Designing an antibody against a DUF3606 protein

The target is a DUF3606 domain-containing protein from Sphingobacteriaceae: MNNAMLLTKKDQELISMSAEEEVNFWANKWGVTKETVKSAVKFSGSNSVSQVYTYLVKSKKVHLS

The starting antibody Fv, with heavy chain (HC) and light chain (LC) each numbered sequentially, is: VH: QVQLVQSGAEVKKPGSSVKVSCKASGGTFSKYPISWVRQAPGQGLEWMGWIIPGIDLSNYAQKFQGRVIITADESSNTAYMELNSLKSEDTAVYYCAKSNTDYDVDYDDDDYDPDLIWGQGTMVTVSS VL: DIVLTQTPLSLPVSLGDQASISCRSSQSVLDSDGFTDFHWYLQKPGQSPKLLIYKTSNRESGVPDRFSGSGSGTDFTLKISRVEAEDLGVYFCSQRFGVSRFTFGAGTKLELK

Structure prediction before any mutation:
């Protein structure tokens, strides 16, 4: 499996918002609270991992280093 | 109370572009999602996309991807919707609608404000 | 993408009749992990849409109690117990994800016979 295929699969990944473990996983990975992840889903209009992350970066809740 | 005032009616030829403005008065809009929705004569409402002006984040319905550009100017408190390559089926009233929910505040499900503030609508007629 | 199918598209009534409008979603609200809500709007001629019912069954401020909403999953209903002249217009159902993304039904025109 090549890197392009892995990136495509990651870009299609969804956060199951009813699964507390998934919300916690992404909150911890991004260094934010669960409430911040939930708000990002509401304001991005998507539970796509990539779209939620884009929102968090643009709203300055996650910083690129 | 915030009011949204849209630009006036336009008549356009097929293949041209239109840019509709939506100015907020009585408050600011930079922290709130602004959606664009259209309604063809005698038809239902069709969501086109949205912008969060303060972070310059926009997203478009797939049907309009590549033809619509939604922008905002914070200094004039105005959002814009530009639709390119106009066709007769683009004849519609175009609305802007502002959410009352500030992106800067973390919410749980119970804090969401369901209400929207709508502009008065802008009739765009596309005919040869 | 979500598709909302309203029935009927036209509903002729007499004043004082009960009216019932149905909306079916192609995607269950229950599958949204709590981030999708269902709403009803009324649009009178020459006006922008106005919110009537939010989150399936809650009346917006100033909406008379003759309006009621119900449903779950994919099937939603708006009822008007006694139609009055000010109730005439086009009713839209809407399914909204979060605060920024929503889909509308084609509308139901409530009109006099």
């Amino acid at each position: 499996m090549n890197n392009a295929m892995l990136l495509t699969k990651k870009d299609q990944e969804l956060i199951s918002m009813s699964a507390e473990e998934e919300v916690n996983f992404w909150a911890n990975k991004w260094g934010v609270t669960k409430e911040t992840v939930k708000s990002a889903v509401k304001f991005s209009g998507s539970n796509s991992v990539s779209q939620v992350y884009t929102y968090l970066v643009k709203s300055k809740k996650v910083h690129l280093s | 109370q915030v009011q949204l005032v849209q630009s006036g009616a336009e008549v356009k030829k097929p293949g041209s572009s239109v840019k509709v403005s939506c100015k907020a008065s009585g408050g600011t809009f930079s922290k709130y999602p602004i959606s664009w929705v259209r309604q063809a004569p005698g038809q239902g409402l069709e969501w086109m996309g949205w912008i969060i002006p303060g972070i310059d984040l926009s997203n478009y319905a797939q049907k309009f991807q590549g033809r619509v550009i939604i922008t905002a100017d914070e200094s004039s408190n105005t959002a814009y919707m530009e639709l390119n390559s106009l066709k007769s089926e683009d004849t519609a009233v175009y609305y802007c609608a502002k959410s009352n929910t500030d992106y800067d505040v973390d919410y749980d499900d119970d804090d969401y404000d369901p209400d929207l503030i709508w502009g008065q609508g802008t009739m765009v007629t596309v005919s040869s | 993408d979500i598709v909302l199918t309203q029935t009927p598209l036209s509903l002729p009534v007499s004043l004082g009749d009960q009216a019932s409008i149905s909306c079916r979603s192609s995607q269950s609200v229950l599958d949204s992990d709590g981030f999708t809500d269902f709403h009803w709007y009324l649009q009178k001629p020459g006006q922008s849409p106005k919110l009537l019912i939010y989150k399936t069954s809650n009346r917006e401020s100033g909406v008379p109690d003759r309006f009621s909403g119900s449903g779950s999953g994919t099937d939603f209903t708006l009822k008007i117990s006694r139609v009055e002249a000010e109730d005439l217009g086009v009713y839209f159902c809407s399914q909204r994800f979060g605060v920024s993304r929503f889909t509308f039904g084609a509308g139901t025109k409530l009109e006099l016979k």

Every structure and outcome here comes from computer prediction of the interface, not from measurement.

What happens if HC isoleucine 52 changes to leucine and LC arginine 101 to proline? The candidate comes out behind the starting design, its parent, in the prediction. Leu52 still rests against target Phe43 and Tyr55, but proline cannot supply arginine's hydrogen bond to the backbone of target Gly45. The antibody also shifts, gaining hydrogen bonds near target Ser44 while losing contacts with Lys58. Either substitution could be responsible.

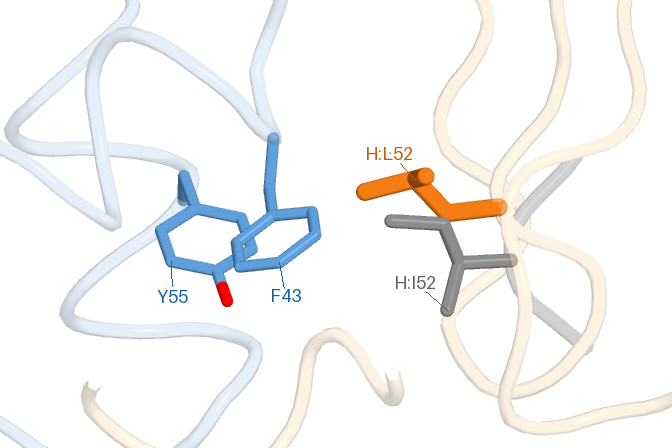
HC isoleucine 52 to leucine beside target Phe43 and Tyr55, with the old side chain gray, the new one orange and target residues blue. The close-ups each come from a single predicted structure, whose polar contacts are dashed; the description keeps to bonds found in a majority of the models.

How about HC isoleucine 52 to aspartate, with LC aspartate 33 to tryptophan? Predicted affinity is lower, and the complex cannot be modelled with confidence. Aspartate would put a charge where Ile52 meets two target aromatic rings. Tryptophan would bring bulk where Asp33 hydrogen-bonds to target Ser18 and the Met17 backbone. Both are plausible costs.

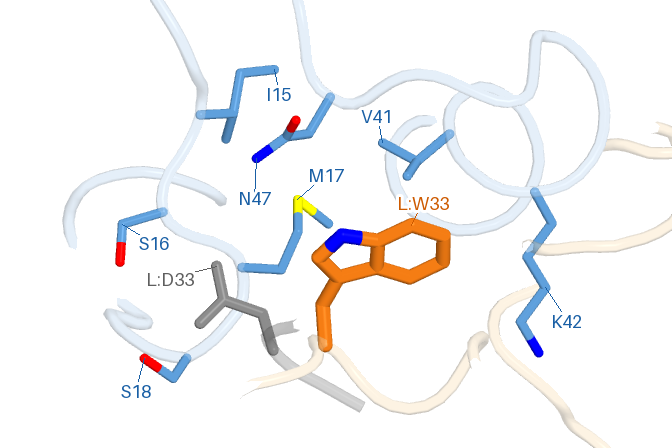
LC aspartate 33 to tryptophan, overlaid on the parent's pose near target Met17 and Ser18.

Does changing HC tyrosine 103 to phenylalanine and LC arginine 101 to serine matter? The pair is predicted to be harmless but no improvement, so the parent stays. Phe103 keeps tyrosine's contacts, including packing against target Phe43 and Ser59, while Ser101 only grazes target Gly45. This suggests that neither the tyrosine hydroxyl nor the arginine's hydrogen bond is essential.

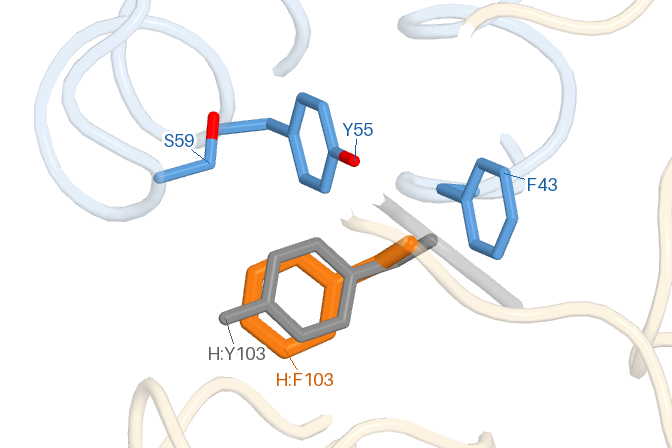
HC tyrosine 103 to phenylalanine, with target Phe43, Tyr55 and Ser59.

What follows from HC tryptophan 50 to tyrosine and HC isoleucine 55 to arginine? The calculation strongly disfavors them and yields no reliable pose. In the parent, Trp50 lies against target Ser44, and Ile55 against Tyr55, Lys58 and Ser59 on a target helix. A smaller ring may cover Ser44 poorly, and arginine may be repelled by Lys58.

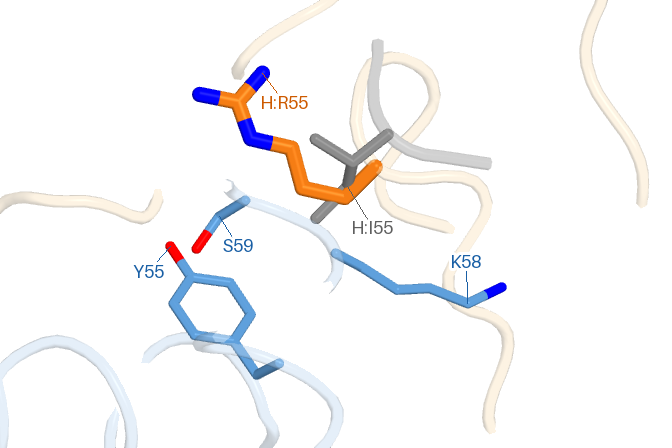
HC isoleucine 55 to arginine, overlaid on the parent's pose beside target Tyr55, Lys58 and Ser59.

And HC threonine 101 to glutamate, with HC tyrosine 103 to isoleucine? This candidate comes out ahead in the prediction and becomes the parent. Both new residues pack against target Phe43, as the old ones did. Ile103 keeps a backbone hydrogen bond to target Lys61 but loses the one to Tyr55, along with the Ser59 contact. Added negative charge may suit this lysine-rich surface, though the contacts do not explain the gain.

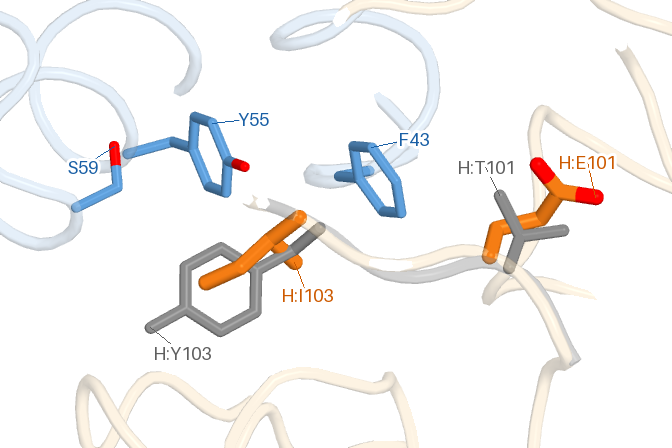
HC tyrosine 103 to isoleucine and threonine 101 to glutamate, with target Phe43, Tyr55 and Ser59.

What if the new HC glutamate 101 goes to arginine, and LC phenylalanine 97 to glycine? Predicted affinity is much lower, with no dependable pose. The first substitution reverses a charge beside target Phe43, close to the positive Lys42. The second removes a ring that only brushes target Lys42 and Gly45 in this parent, but might also support its own loop.

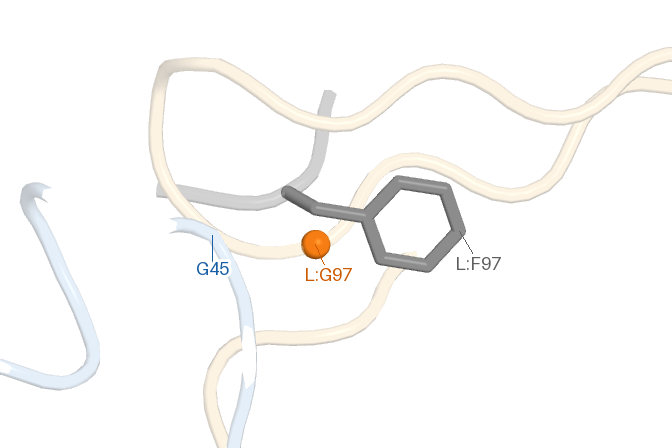
LC phenylalanine 97 to glycine, near target Gly45.

How do HC isoleucine 103 to glutamate and LC arginine 101 to leucine fare? They are predicted to be very harmful, and the binding arrangement becomes uncertain. Ile103 offers target Phe43 a nonpolar surface, which a carboxylate would probably replace poorly. Leucine also displaces an arginine lying against target Gly45, so the blame cannot be divided.

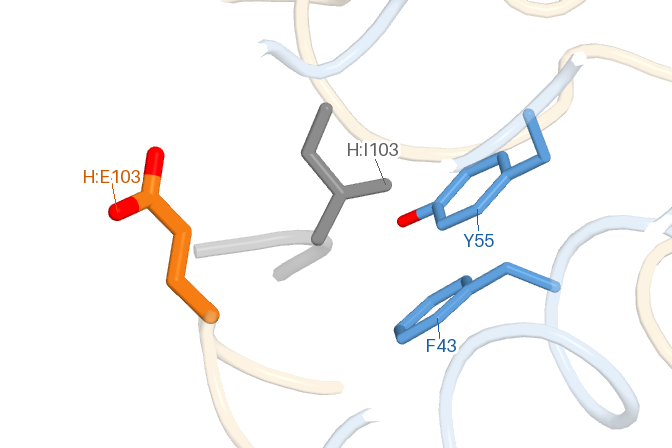
HC isoleucine 103 to glutamate, overlaid on the parent's pose near target Phe43 and Tyr55.

What is the effect of HC aspartate 102 to isoleucine and HC aspartate 106 to asparagine? The calculation disfavors the pair. Position 102 hardly reaches target Phe43 either way. Asp106, however, forms a salt bridge with target Lys61 and a hydrogen bond to Thr36, whereas neutral Asn106 holds no lasting contact. Neighboring HC Tyr107 also lets go of target Ser39 and Phe43. Losing two negative charges may loosen this loop's hold.

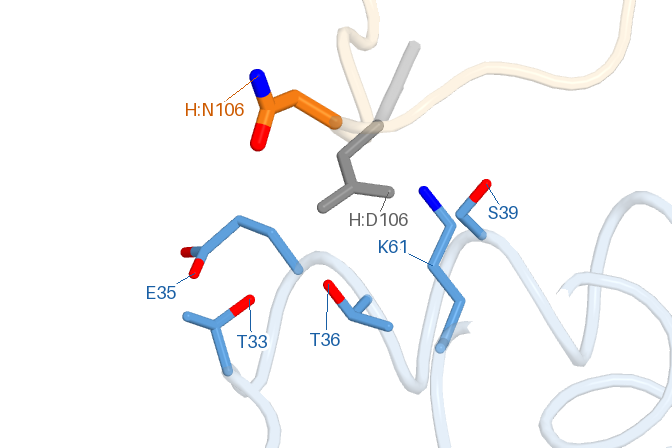
HC aspartate 106 to asparagine, with target Glu35, Thr36, Ser39 and Lys61.

Where do HC isoleucine 55 to methionine and LC valine 99 to lysine lead? The candidate falls far behind in the prediction, without a trustworthy pose. Val99 packs against target Lys42 and Phe43 and pairs backbone to backbone with Lys42, so lysine here would crowd like charges together. Flexible methionine may also fit the target helix at Tyr55 less snugly than isoleucine.

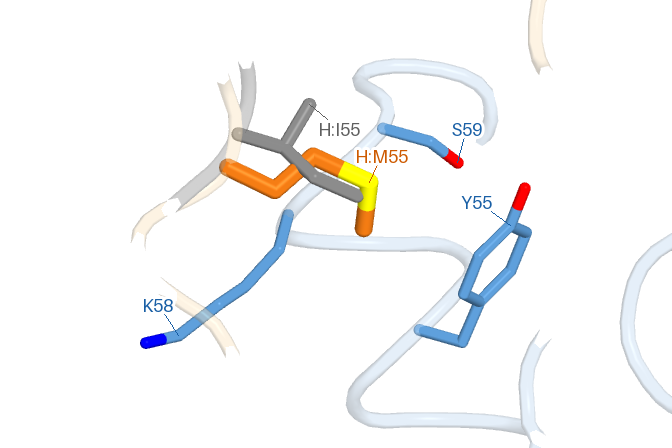
HC isoleucine 55 to methionine, with target Tyr55, Lys58 and Ser59.

What about HC tyrosine 112 to aspartate, alongside LC glycine 34 to threonine? Predicted affinity is higher, and both substitutions are carried forward. Tyr112 simply leans on target Lys42, while Asp112 forms a salt bridge with it, a plausible source of the gain. Thr34 comes lightly within reach of target Val41, Gly45 and Asn47. Elsewhere, HC Tyr107 gains packing against target Lys38 and Ser39, as HC Asp106 releases Glu35 and Thr36.

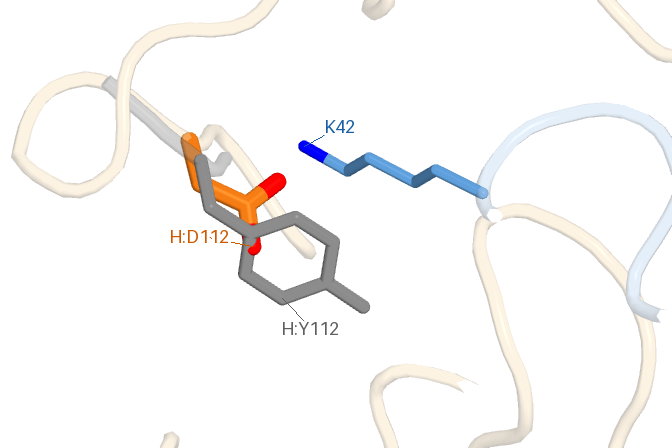
HC tyrosine 112 to aspartate, beside target Lys42.

Do HC serine 99 to asparagine and LC phenylalanine 102 to leucine make a difference? They are predicted to be very harmful. Neither position touches the target steadily, before or after, yet the pose moves: HC Glu101 leaves target Phe43, and HC Tyr107 leaves Ser39. One or both of the original residues probably help position the binding loops from within.

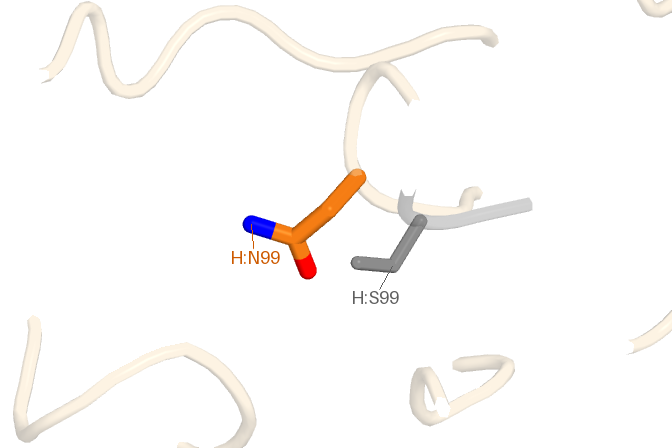
HC serine 99 to asparagine, with no target residue close enough to draw.

How does the interface take HC isoleucine 55 to leucine and LC glycine 98 to aspartate? Predicted affinity is far lower. Leu55 keeps target Tyr55 and Ser59 but misses Lys58, which also loses its backbone hydrogen bond with HC Asp56. Asp98 presses against target Gly45, and LC Phe35 parts from target Met17. Leucine's different branching, or a side chain where glycine had none, may disturb the fit.

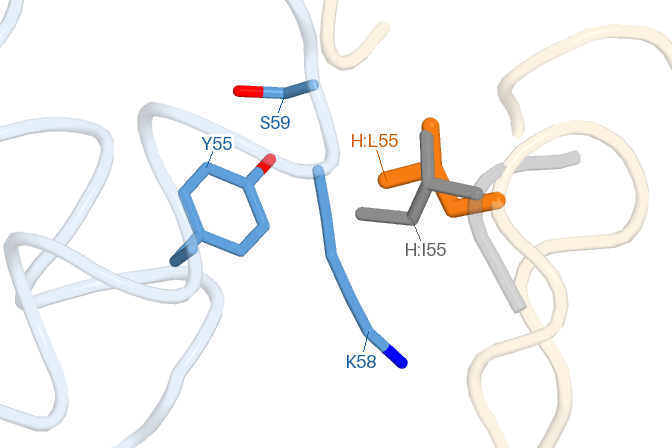
HC isoleucine 55 to leucine, with target Tyr55, Lys58 and Ser59.

What comes of HC phenylalanine 29 to leucine and HC proline 33 to valine? The calculation favors this candidate, making it the parent. Position 29 has no steady target contact in either form, and Val33 touches target Phe43 less than proline does. The benefit seems indirect: HC Glu101 now forms a salt bridge with target Lys42, and LC Ser100 hydrogen-bonds to the backbone of target Phe43 and Gly45.

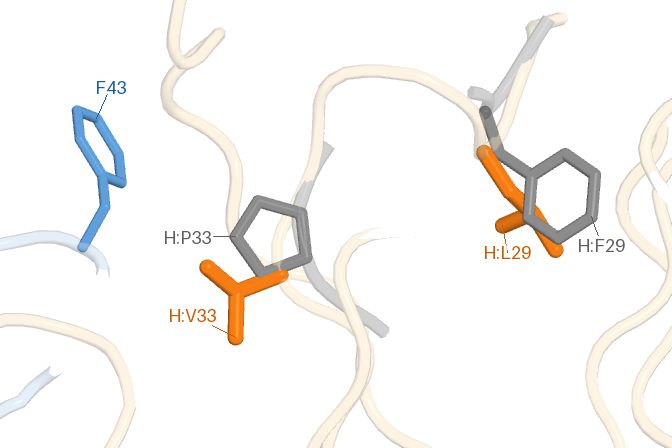
HC proline 33 to valine and phenylalanine 29 to leucine, shown with target Phe43.

Suppose LC phenylalanine 35 goes to leucine and LC phenylalanine 97 to glycine: what then? The candidate comes out behind in the prediction. Leu35 retains target Met17, Lys38 and Val41 but no longer reaches Lys42. Gly97 gives up the ring's packing against target Val41, Gly45 and Ser46. The smaller residues probably leave this patch poorly covered.

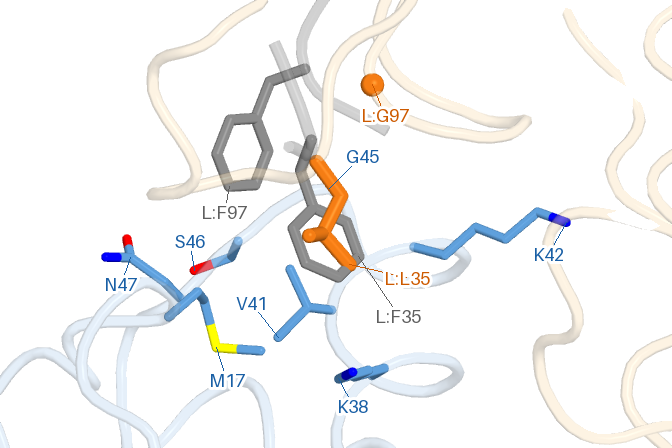
LC phenylalanine 35 to leucine and phenylalanine 97 to glycine, with target Met17, Lys38, Val41, Lys42, Gly45 and Ser46.

How do HC isoleucine 103 to phenylalanine and LC valine 99 to methionine compare with the parent? The pair is predicted to be harmful. Phe103 keeps target Phe43 and adds contacts with Ser59 and Lys61, and Met99 preserves valine's contacts. However, HC Glu101 loses its salt bridge to target Lys42, and HC Tyr107 withdraws from Lys38 and Lys42. The larger side chains may gain locally at their neighbors' expense.

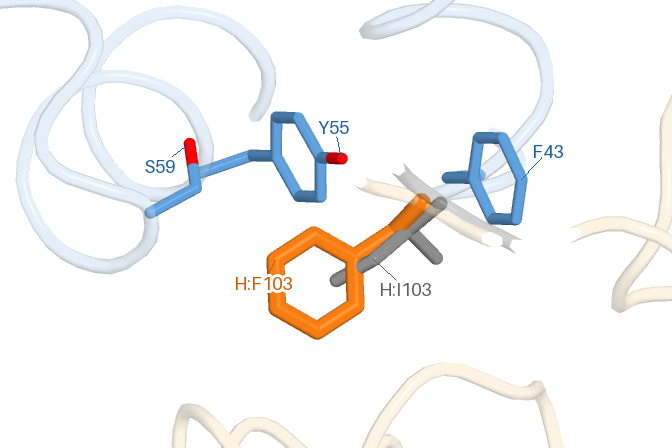
HC isoleucine 103 to phenylalanine, with target Phe43, Tyr55 and Ser59.

The best design overall carries HC Leu29, Val33, Glu101, Ile103 and Asp112, plus LC Thr34. It is far ahead of the start in the prediction, although its modelled interface is only moderately confident.

Its sequences are: VH: QVQLVQSGAEVKKPGSSVKVSCKASGGTLSKYVISWVRQAPGQGLEWMGWIIPGIDLSNYAQKFQGRVIITADESSNTAYMELNSLKSEDTAVYYCAKSNEDIDVDYDDDDDDPDLIWGQGTMVTVSS VL: DIVLTQTPLSLPVSLGDQASISCRSSQSVLDSDTFTDFHWYLQKPGQSPKLLIYKTSNRESGVPDRFSGSGSGTDFTLKISRVEAEDLGVYFCSQRFGVSRFTFGAGTKLELK

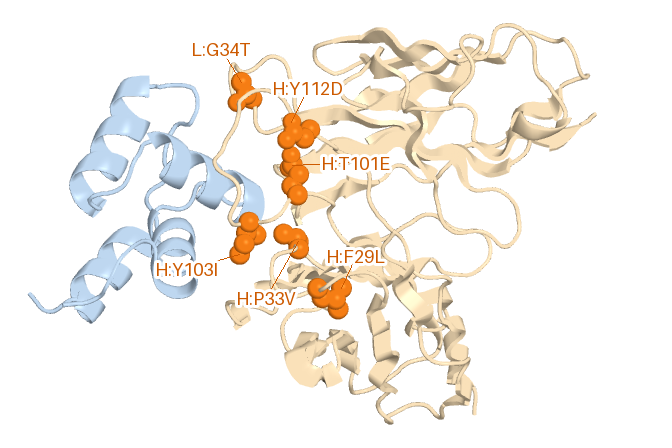
The whole final complex, with the target pale blue, the antibody pale orange and side chains that differ from the start as orange spheres.

What does this target want from a binder? Because substitutions come in pairs, preferences at single positions are inferences. Around target Lys42 and Phe43, the predictions favor negative charge together with compact nonpolar packing. HC Glu101 bridges to Lys42, and HC Asp112 does so when first introduced, while HC Ile103 and LC Val99 cover Phe43. LC Val99 and Ser100 add hydrogen bonds to the target backbone.

On the flanks, the predictions favor keeping aromatic rings: HC Tyr107 along the target helix from Glu35 to Lys42, LC Phe35 and Phe97 around target Val41, and HC Trp50 at target Ser44. The target helix bearing Tyr55 and Lys58 suits branched nonpolar side chains, particularly HC Ile52 and Ile55.

The predictions disfavor candidates that add positive charge near the target's lysines, put acids in place of the isoleucines at HC 52 or 103, or strip the acids from HC 102 and 106. They also counsel care with HC Ser99, LC Gly98 and LC Phe102, which scarcely meet the target but may shape the loops that do.